# Antibody Fv mutations against a LysM domain protein

The target was a LysM peptidoglycan-binding domain-containing protein from the Terrabacteria group.

Target sequence (possibly a single domain of the protein): MSVKFPSQTIPHKITPGDTLYSLAKHHNTTVGAIFSANPGIDPNFLQVGQNIYIPVFKPVAIAKSP

Starting Fv, with heavy (HC) and light (LC) chains each numbered sequentially: VH: QVQLVQSGAELKKPGSSVKVSCKASGYTFTDYYINWVKQAPGQGLEWIGRILPYNGETHYNQDFKDKATLTVDKSTNTAYMELSSLRSEDTAVYYCARQPIDVIVDWGQGTLVTVSS VL: DIQMTQSPSTLSASVGDRVTITCKASENIFKILSWYQQKPGKAPKLLIYGASKLQTGVPSRFSGSGSGTDFTLTISSLQPDDFATYYCGQNYGDTSTFGQGTKVEVK

Predicted starting complex, target first:
């Protein structure tokens, strides 16, 4: 179990088969959050090799009880 | 100048199978899904499934998973859809279409498959 | 699976009319919705993607709006070339689905 802290964005390079849904699922975020992190994103002009920003929650490793 | 060129019309008997081809050009074939769509006479568009040529990953409409098999040949930039155990309700125009990321954009010209007893 | 419900099924209109077609998704698809035009004997043609973005070469009388579950295609002033069947389609999930279509025909 992780304690959520302010999210950050990471760059992600589009690879074959990526969709906004699959990226959101993989990074445990939402398609809405991805849209917010990439103002003006155009799904029709996304290409393999292009960078987008994916918002993530990075839990700080606060002493977790095993 | 993305192009998807499909194989020609097919006339088939019930119980047989058919394999429709879709040859792609004008882009990197392995990068993007190819979708397949059925349109029966006078009917709407019905999504069959998609395949990623990069690794062969597929997603199917539940209604077609026992009917259609999607494959690719990366050496010829060609996607295939095989329909098995053909019945009269399989009579339709079948389209292939390229999906850049989240949008189905480029469509083939369609292949008429007619199944007649 | 995500169901797409399109209305109306048929629409009679005259050149110059404002035409509105709606599409409703059974769950939130954000803006991952496209509109297609199809004429008899032809493949579908992409008009609008991302709910509201105009595909290259599509006349500006076409516009799209909406987000979430409710989407609208508008033709501001119908032209003779616009008599056709229109489909919405979603590519949000692992599967795709289309609305049943709206035939726009001469009044």

All structures here, and every gain, loss or tie in binding, came from computation rather than measurement.

## HC Ile101Lys + LC Asp94Thr

In terms of binding the target, HC Ile101Lys + LC Asp94Thr was predicted to make the binder inferior to the working design, at this point the starting Fv. HC Ile101, in CDR-H3, had packed against target Leu46, and LC Asp94, in CDR-L3, against target Tyr21. The mutant could not be placed reliably on the target, so its contacts were unknown. Putting a charged lysine against a leucine is a plausible cost, though the threonine may also have contributed. Neither mutation was kept.

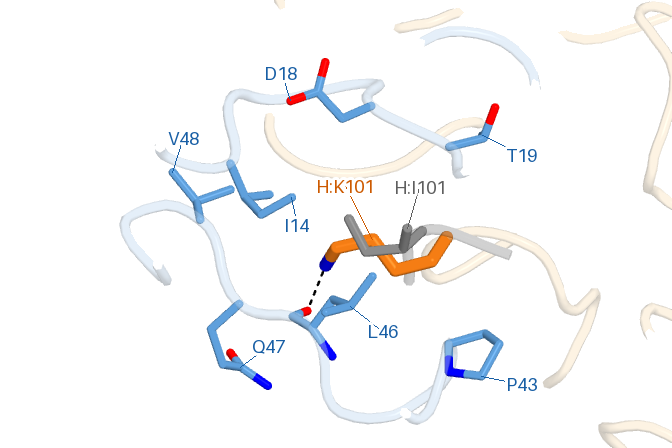
HC Ile101Lys near target Ile14, Thr19 and Leu46, with the old side chain in gray, the new one in orange and target residues in blue. Only one of the repeated predictions is pictured each time, with dashes for its possible hydrogen bonds; the text follows the consensus of the predictions, so the two can differ.

## HC Tyr33Phe + HC Thr58Ile

HC Tyr33Phe + HC Thr58Ile left predicted binding essentially unchanged. At HC position 33, in CDR-H1, phenylalanine lay against target Gly17 just as tyrosine had. Glycine has no side chain, so a flat ring can rest close to its backbone, and the tyrosine hydroxyl appeared to add little. HC position 58, in CDR-H2, made no lasting contact with the target as either residue. The working design stayed as it was.

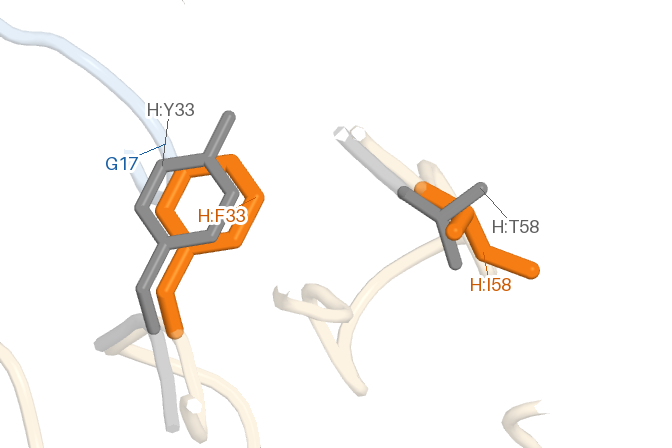
HC Tyr33Phe and HC Thr58Ile, shown with target Gly17.

## HC Asp31Asn + HC Pro100Thr

For binding to the target, HC Asp31Asn + HC Pro100Thr was computed to be highly beneficial. The direct contacts changed little. HC Asn31, in CDR-H1, packed on target Val48 as the aspartate had. In CDR-H3, HC Pro100 had grazed target Pro43, and the threonine grazed both Pro43 and Asn44. The clearer change was next door, where HC Ile101 added packing against target Ile14 and Thr19.

Removing the proline may have let CDR-H3 settle more closely, and a neutral amide may suit a hydrophobic valine better than a carboxylate does. The gain could not be divided between the two mutations. Both entered the working design.

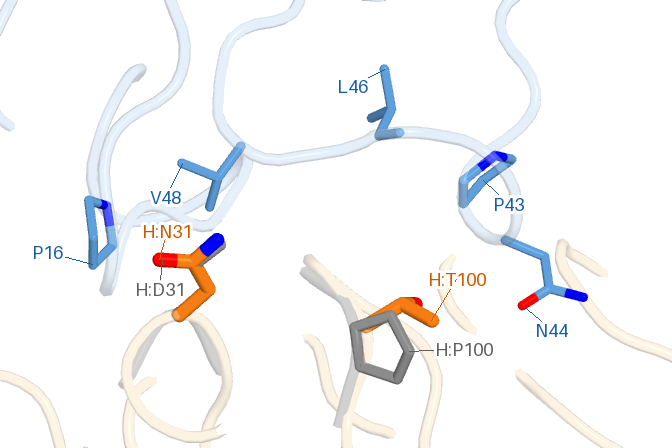
HC Asp31Asn and HC Pro100Thr, shown with target Pro43, Asn44 and Val48.

## HC Thr100Pro + LC Lys53Tyr

For binding to the target, HC Thr100Pro + LC Lys53Tyr was harmful in the model. The restored HC Pro100 touched target Pro43 and Asn44 as lightly as the threonine had, but HC Ile101 lost its contact with target Ile14. That fitted the idea that position 100 influences how its neighbor sits.

In CDR-L2, LC Lys53 had rested on target Asp42. The tyrosine instead hydrogen-bonded to the backbone of target Ile41 and packed on Pro43, giving up a positive charge beside an acidic residue. Either mutation could have caused the decline, and both were dropped.

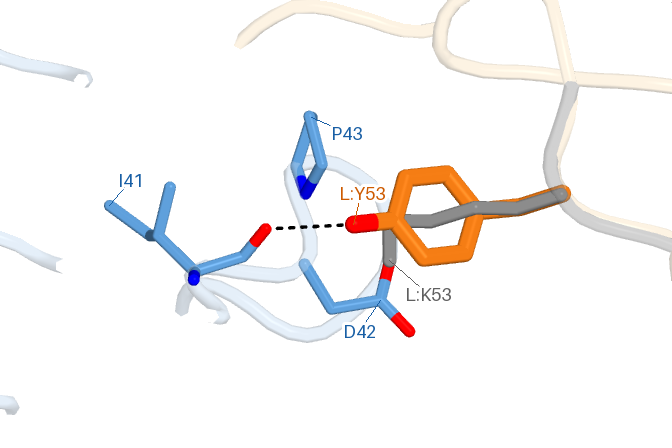
LC Lys53Tyr beside target Ile41, Asp42 and Pro43.

## LC Phe30Pro + LC Gln55Glu

In terms of binding the target, LC Phe30Pro + LC Gln55Glu gave a binder expected to be on par with the working design. LC Phe30, in CDR-L1, had covered target Val31 and Gly32 on a helix, whereas the smaller proline reached only Val31. In CDR-L2, LC Glu55 kept the glutamine's hydrogen bond to target Asn44, which either side chain can accept. LC Lys53 also lost its packing on target Asp42. These small losses were apparently tolerated, but the pair was not adopted.

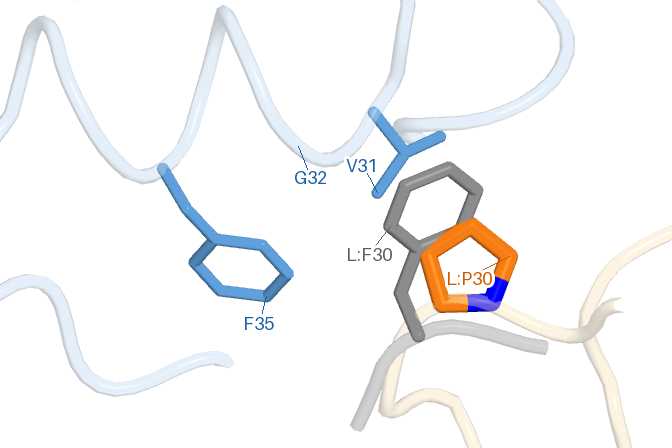
LC Phe30Pro with target Val31, Gly32 and Phe35.

## HC Asn31Asp + HC Val103Thr

HC Asn31Asp + HC Val103Thr weakened predicted binding. HC Asp31 still packed on target Val48, but brought a negative charge back to that nonpolar contact. HC Val103, in CDR-H3, had packed on target Pro43, while the threonine only brushed Asn44. Threonine is close to valine in shape but has a hydroxyl in place of a methyl, which probably suited the proline ring less well. Both mutations offered a reasonable explanation, and neither was retained.

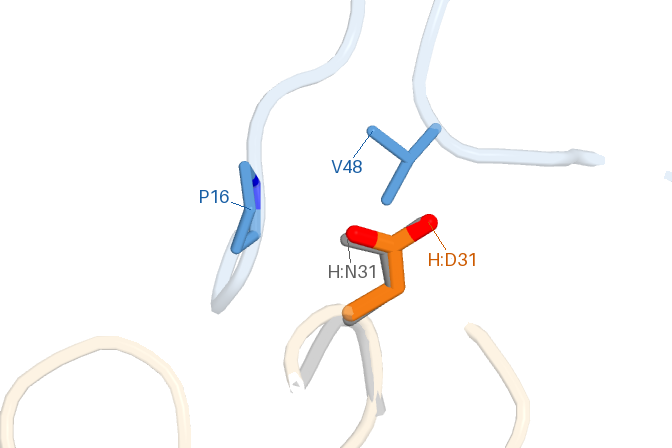
HC Asn31Asp with target Pro16 and Val48.

## HC Leu52Ile + HC Val105Ile

For binding to the target, HC Leu52Ile + HC Val105Ile was predicted to be severely detrimental. HC Leu52, in CDR-H2, had packed on the target loop at Pro16 and Gly17, and HC Val105, in CDR-H3, had only skimmed target Asn44. No dependable bound structure emerged for the mutant. Isoleucine branches closer to the backbone than leucine and may have fitted poorly at position 52, or the extra bulk at 105 may have disturbed CDR-H3. Without contacts to compare, both ideas remained conjecture. The pair was discarded.

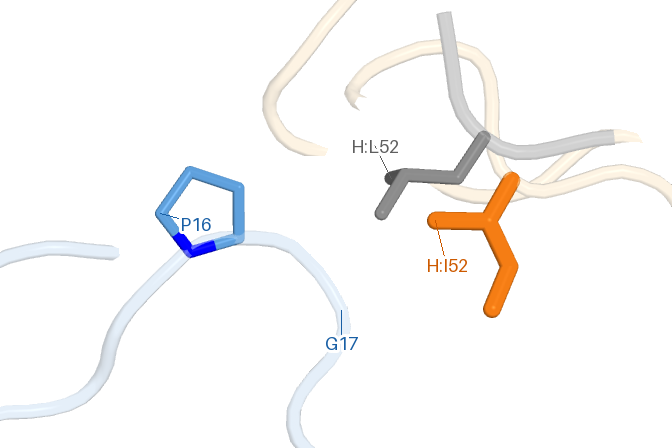
HC Leu52Ile beside target Pro16 and Gly17.

## HC Asn31Asp + LC Tyr92Phe

For binding to the target, HC Asn31Asp + LC Tyr92Phe was computed to be harmful. Both positions kept their partners: HC Asp31 packed on target Val48, and LC Phe92, in CDR-L3, on target Tyr21 and Val31. Elsewhere, LC Ile32 lost contact with target Phe35, and LC Lys53 with target Asp42. Aspartate at HC position 31 had again accompanied a decline, consistent with a cost for negative charge there, although the missing tyrosine hydroxyl could also have mattered. The working design was unchanged.

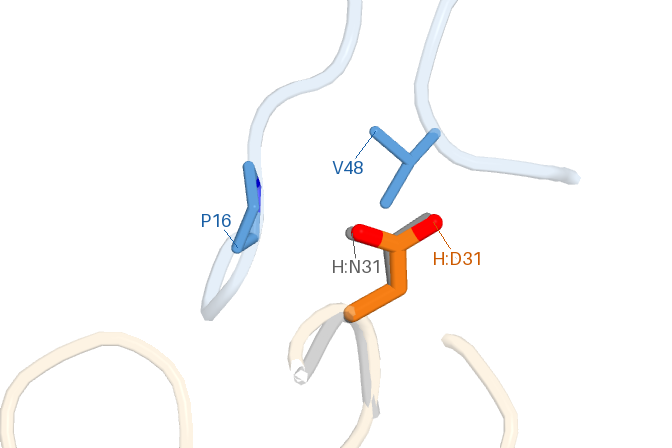
HC Asn31Asp next to target Pro16 and Val48.

## HC Leu52Met + LC Tyr92Phe

In terms of binding the target, HC Leu52Met + LC Tyr92Phe made the binder inferior to the working design, as modelled. HC Met52 kept the leucine's packing on target Pro16 and Gly17, LC Phe92 kept the tyrosine's on target Tyr21 and Val31, and HC Thr100 even gained packing on target Asn44. The contacts therefore did not explain the result. LC Phe92 had now appeared in two mutants with poorer predictions, which hinted at a role for the hydroxyl without isolating it. Neither mutation was carried forward.

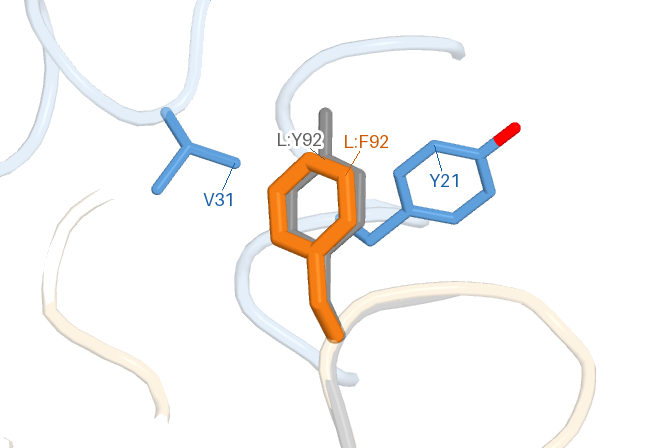
LC Tyr92Phe with target Tyr21 and Val31.

## HC Tyr32Met + HC Leu52Val

HC Tyr32Met + HC Leu52Val sharply weakened predicted binding. HC Tyr32, in CDR-H1, had both packed on target Val48 and hydrogen-bonded to its backbone, and methionine has neither the ring nor the hydroxyl. Valine shortened the side chain that had met target Pro16 and Gly17 and, like isoleucine earlier, put a branch next to the backbone. The model again found no trustworthy binding position, so either mutation or both could have been responsible. HC Tyr32 and HC Leu52 stayed.

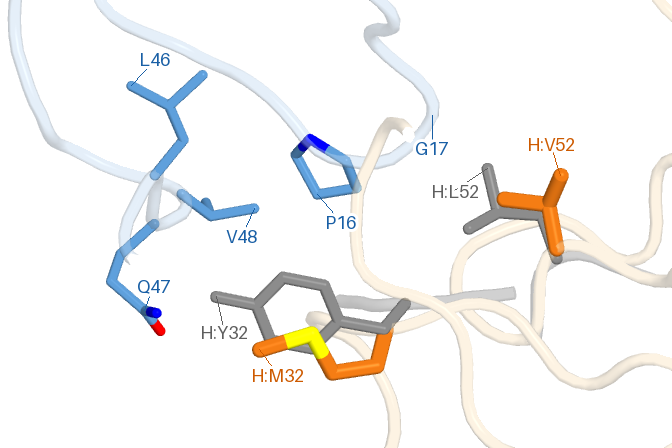
HC Tyr32Met and HC Leu52Val, laid onto the earlier design's pose, with target Pro16, Gly17 and Val48.

## HC Asn31Trp + HC Asp102Gln

For binding to the target, HC Asn31Trp + HC Asp102Gln was predicted to be neutral. HC Trp31 kept the contact with target Val48 and extended to Pro16. In CDR-H3, HC Gln102 preserved the aspartate's packing on target Thr19 and Leu20 and its hydrogen bond to the Leu20 backbone, and also reached Pro43. This suggested that the bond did not require a charged partner.

LC Asp94 additionally packed on target Tyr21 and formed a salt bridge with target Lys25. The extra contacts brought no net computed gain, and the mutant was not taken up.

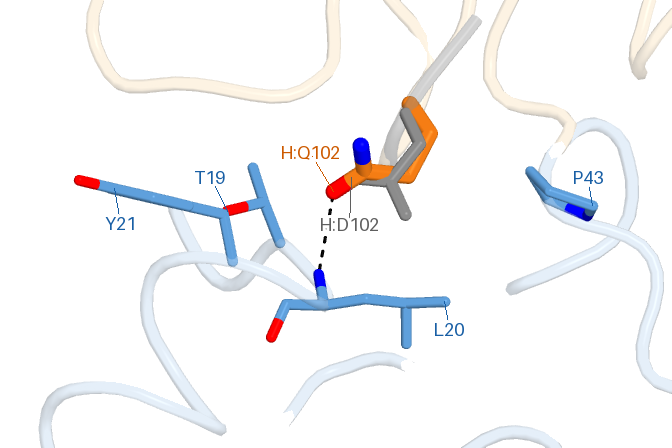
HC Asp102Gln among target Thr19, Leu20, Tyr21 and Pro43.

## HC Ile101Trp + LC Phe30Leu

For binding to the target, HC Ile101Trp + LC Phe30Leu was very harmful by prediction. HC Ile101 had sat against target Ile14, Thr19 and Leu46, and LC Phe30 against target Val31 and Gly32. The mutant could not be positioned with confidence. Since an earlier pair had tolerated proline at LC position 30, the tryptophan was the likelier cause, perhaps being too large for the space that isoleucine filled. Both mutations were set aside.

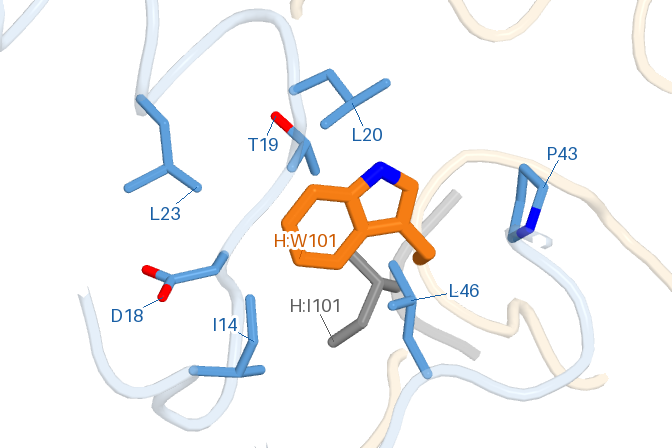
HC Ile101Trp surrounded by target Ile14, Thr19, Leu20 and Leu46.

## LC Phe30Tyr + LC Lys53Arg

In terms of binding the target, LC Phe30Tyr + LC Lys53Arg was predicted to make the binder superior to the working design. LC Tyr30 covered target Val31 and Gly32 as the phenylalanine had. LC Lys53 had merely packed on target Asp42, whereas the arginine also formed a salt bridge with it and hydrogen-bonded to the backbone of target Ile41. Arginine's broad guanidinium group can engage a carboxylate and a backbone carbonyl at once. That made it the more evident source of the gain, though it was not tested alone. Both mutations joined the working design.

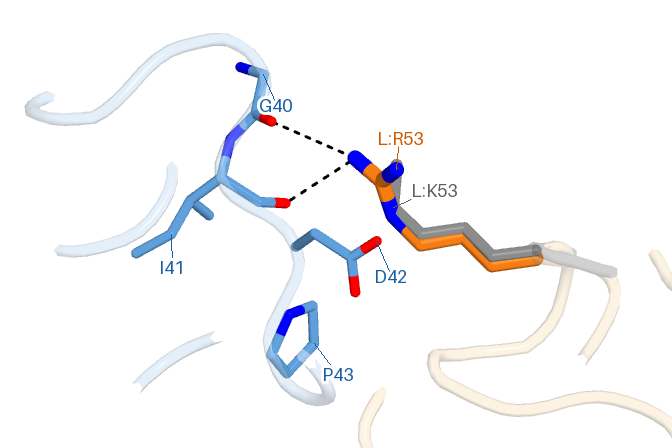
LC Lys53Arg along target Gly40, Ile41, Asp42 and Pro43.

## LC Ile32Trp + LC Tyr49Thr

LC Ile32Trp + LC Tyr49Thr greatly weakened binding in the model. LC Ile32, in CDR-L1, had only lightly touched target Leu20 and Val31. The tryptophan packed on both, as well as on Phe35 and Pro43, and LC Asp94 gained contact with target Tyr21. However, the framework residue LC Tyr49 had hydrogen-bonded to target Asp42 and packed on Asp42 and Asn44, and the short threonine kept only the Asn44 contact.

Losing the hold on Asp42 may have outweighed the new packing, or the tryptophan may itself have crowded the interface. The pair was not kept.

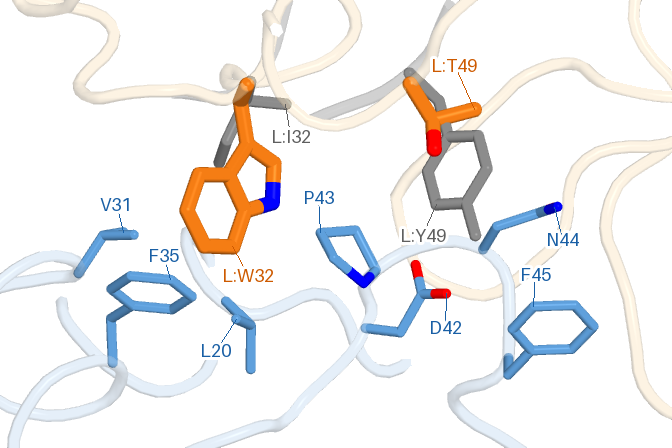
LC Tyr49Thr and LC Ile32Trp, shown with target Leu20, Val31, Phe35, Asp42, Pro43 and Asn44.

## HC Tyr33Trp + LC Gly93Lys

For binding to the target, HC Tyr33Trp + LC Gly93Lys was computed to be beneficial. HC Trp33 still lay against target Gly17 and added a hydrogen bond to its backbone. The indole NH offers a donor that phenylalanine lacks, in a different place from the tyrosine hydroxyl. In CDR-L3, LC Gly93 had scarcely reached target Tyr21, while the lysine packed on it, probably through its long aliphatic stem. Each mutation added an interaction, so neither could take sole credit. Both were adopted.

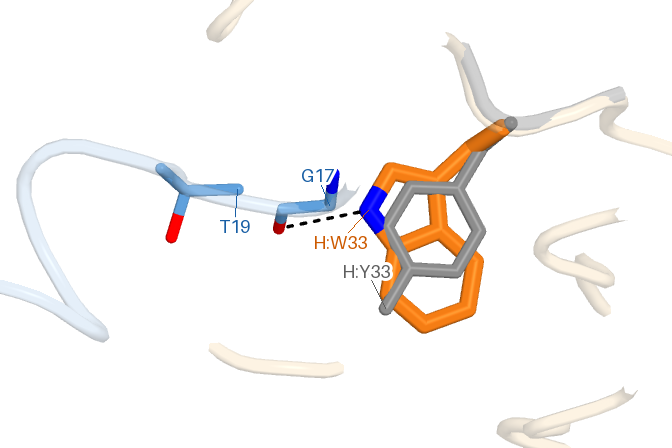
HC Tyr33Trp with target Gly17 and Thr19.

## Final design

The best design overall carried HC Asp31Asn + HC Tyr33Trp + HC Pro100Thr + LC Phe30Tyr + LC Lys53Arg + LC Gly93Lys. It was predicted to bind far better than the starting Fv, with moderate confidence in the modelled interface.

Final sequence: VH: QVQLVQSGAELKKPGSSVKVSCKASGYTFTNYWINWVKQAPGQGLEWIGRILPYNGETHYNQDFKDKATLTVDKSTNTAYMELSSLRSEDTAVYYCARQTIDVIVDWGQGTLVTVSS VL: DIQMTQSPSTLSASVGDRVTITCKASENIYKILSWYQQKPGKAPKLLIYGASRLQTGVPSRFSGSGSGTDFTLTISSLQPDDFATYYCGQNYKDTSTFGQGTKVEVK

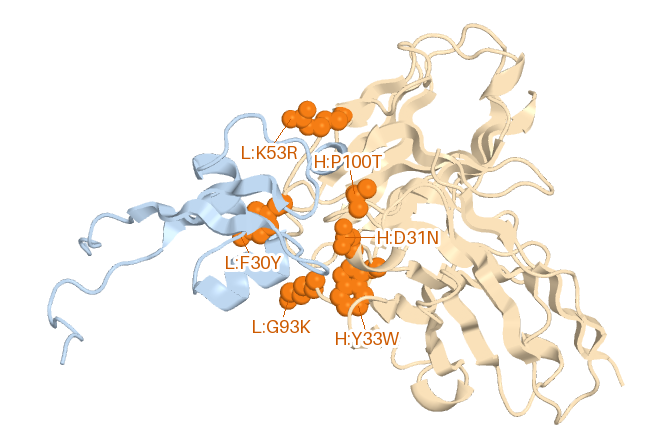
The whole final complex, with the target in pale blue, the binder in pale orange and side chains that differ from the start as orange spheres.

## What the predictions favored

Every mutant paired two mutations, so preferences at single positions were inferences.

On the heavy chain, the predictions favored side chains that fitted the target's loops and hydrogen-bonded to its backbone. HC Trp33 bonded to target Gly17, HC Tyr32 to target Val48, and HC Asp102 to target Leu20, where glutamine also appeared to serve. Medium-sized aliphatic residues supplied the packing: HC Leu52 on target Pro16 and Gly17, HC Ile101 on target Thr19 and Leu46, and HC Val103 on target Pro43. HC Tyr54 also rested on target Pro16. An uncharged residue at HC position 31 and threonine at HC position 100 went with the better predictions.

On the light chain, the predictions favored hydrogen-bond donors and positive charge around target Asp42. LC Tyr49 bonded to it, and LC Arg53 formed a salt bridge with it while bonding to the backbone of target Gly40 and Ile41. LC Gln55 bonded to nearby target Asn44. The target's helical surface at Tyr21, Val31, Gly32 and Phe35 took rings and aliphatic chains, provided by LC Tyr30, Ile32, Tyr92 and Lys93.

The predictions argued most strongly against pairs that replaced HC Tyr32 or LC Tyr49, put isoleucine or valine at HC position 52, or put tryptophan at HC position 101 or LC position 32. They also disfavored pairs containing HC Asp31, Met52, Pro100, Lys101 or Thr103, or LC Tyr53 or Phe92. Added bulk and contact did not reliably help, and the favored designs kept the existing hydrogen bonds to the target's backbone and Asp42 while adding to them.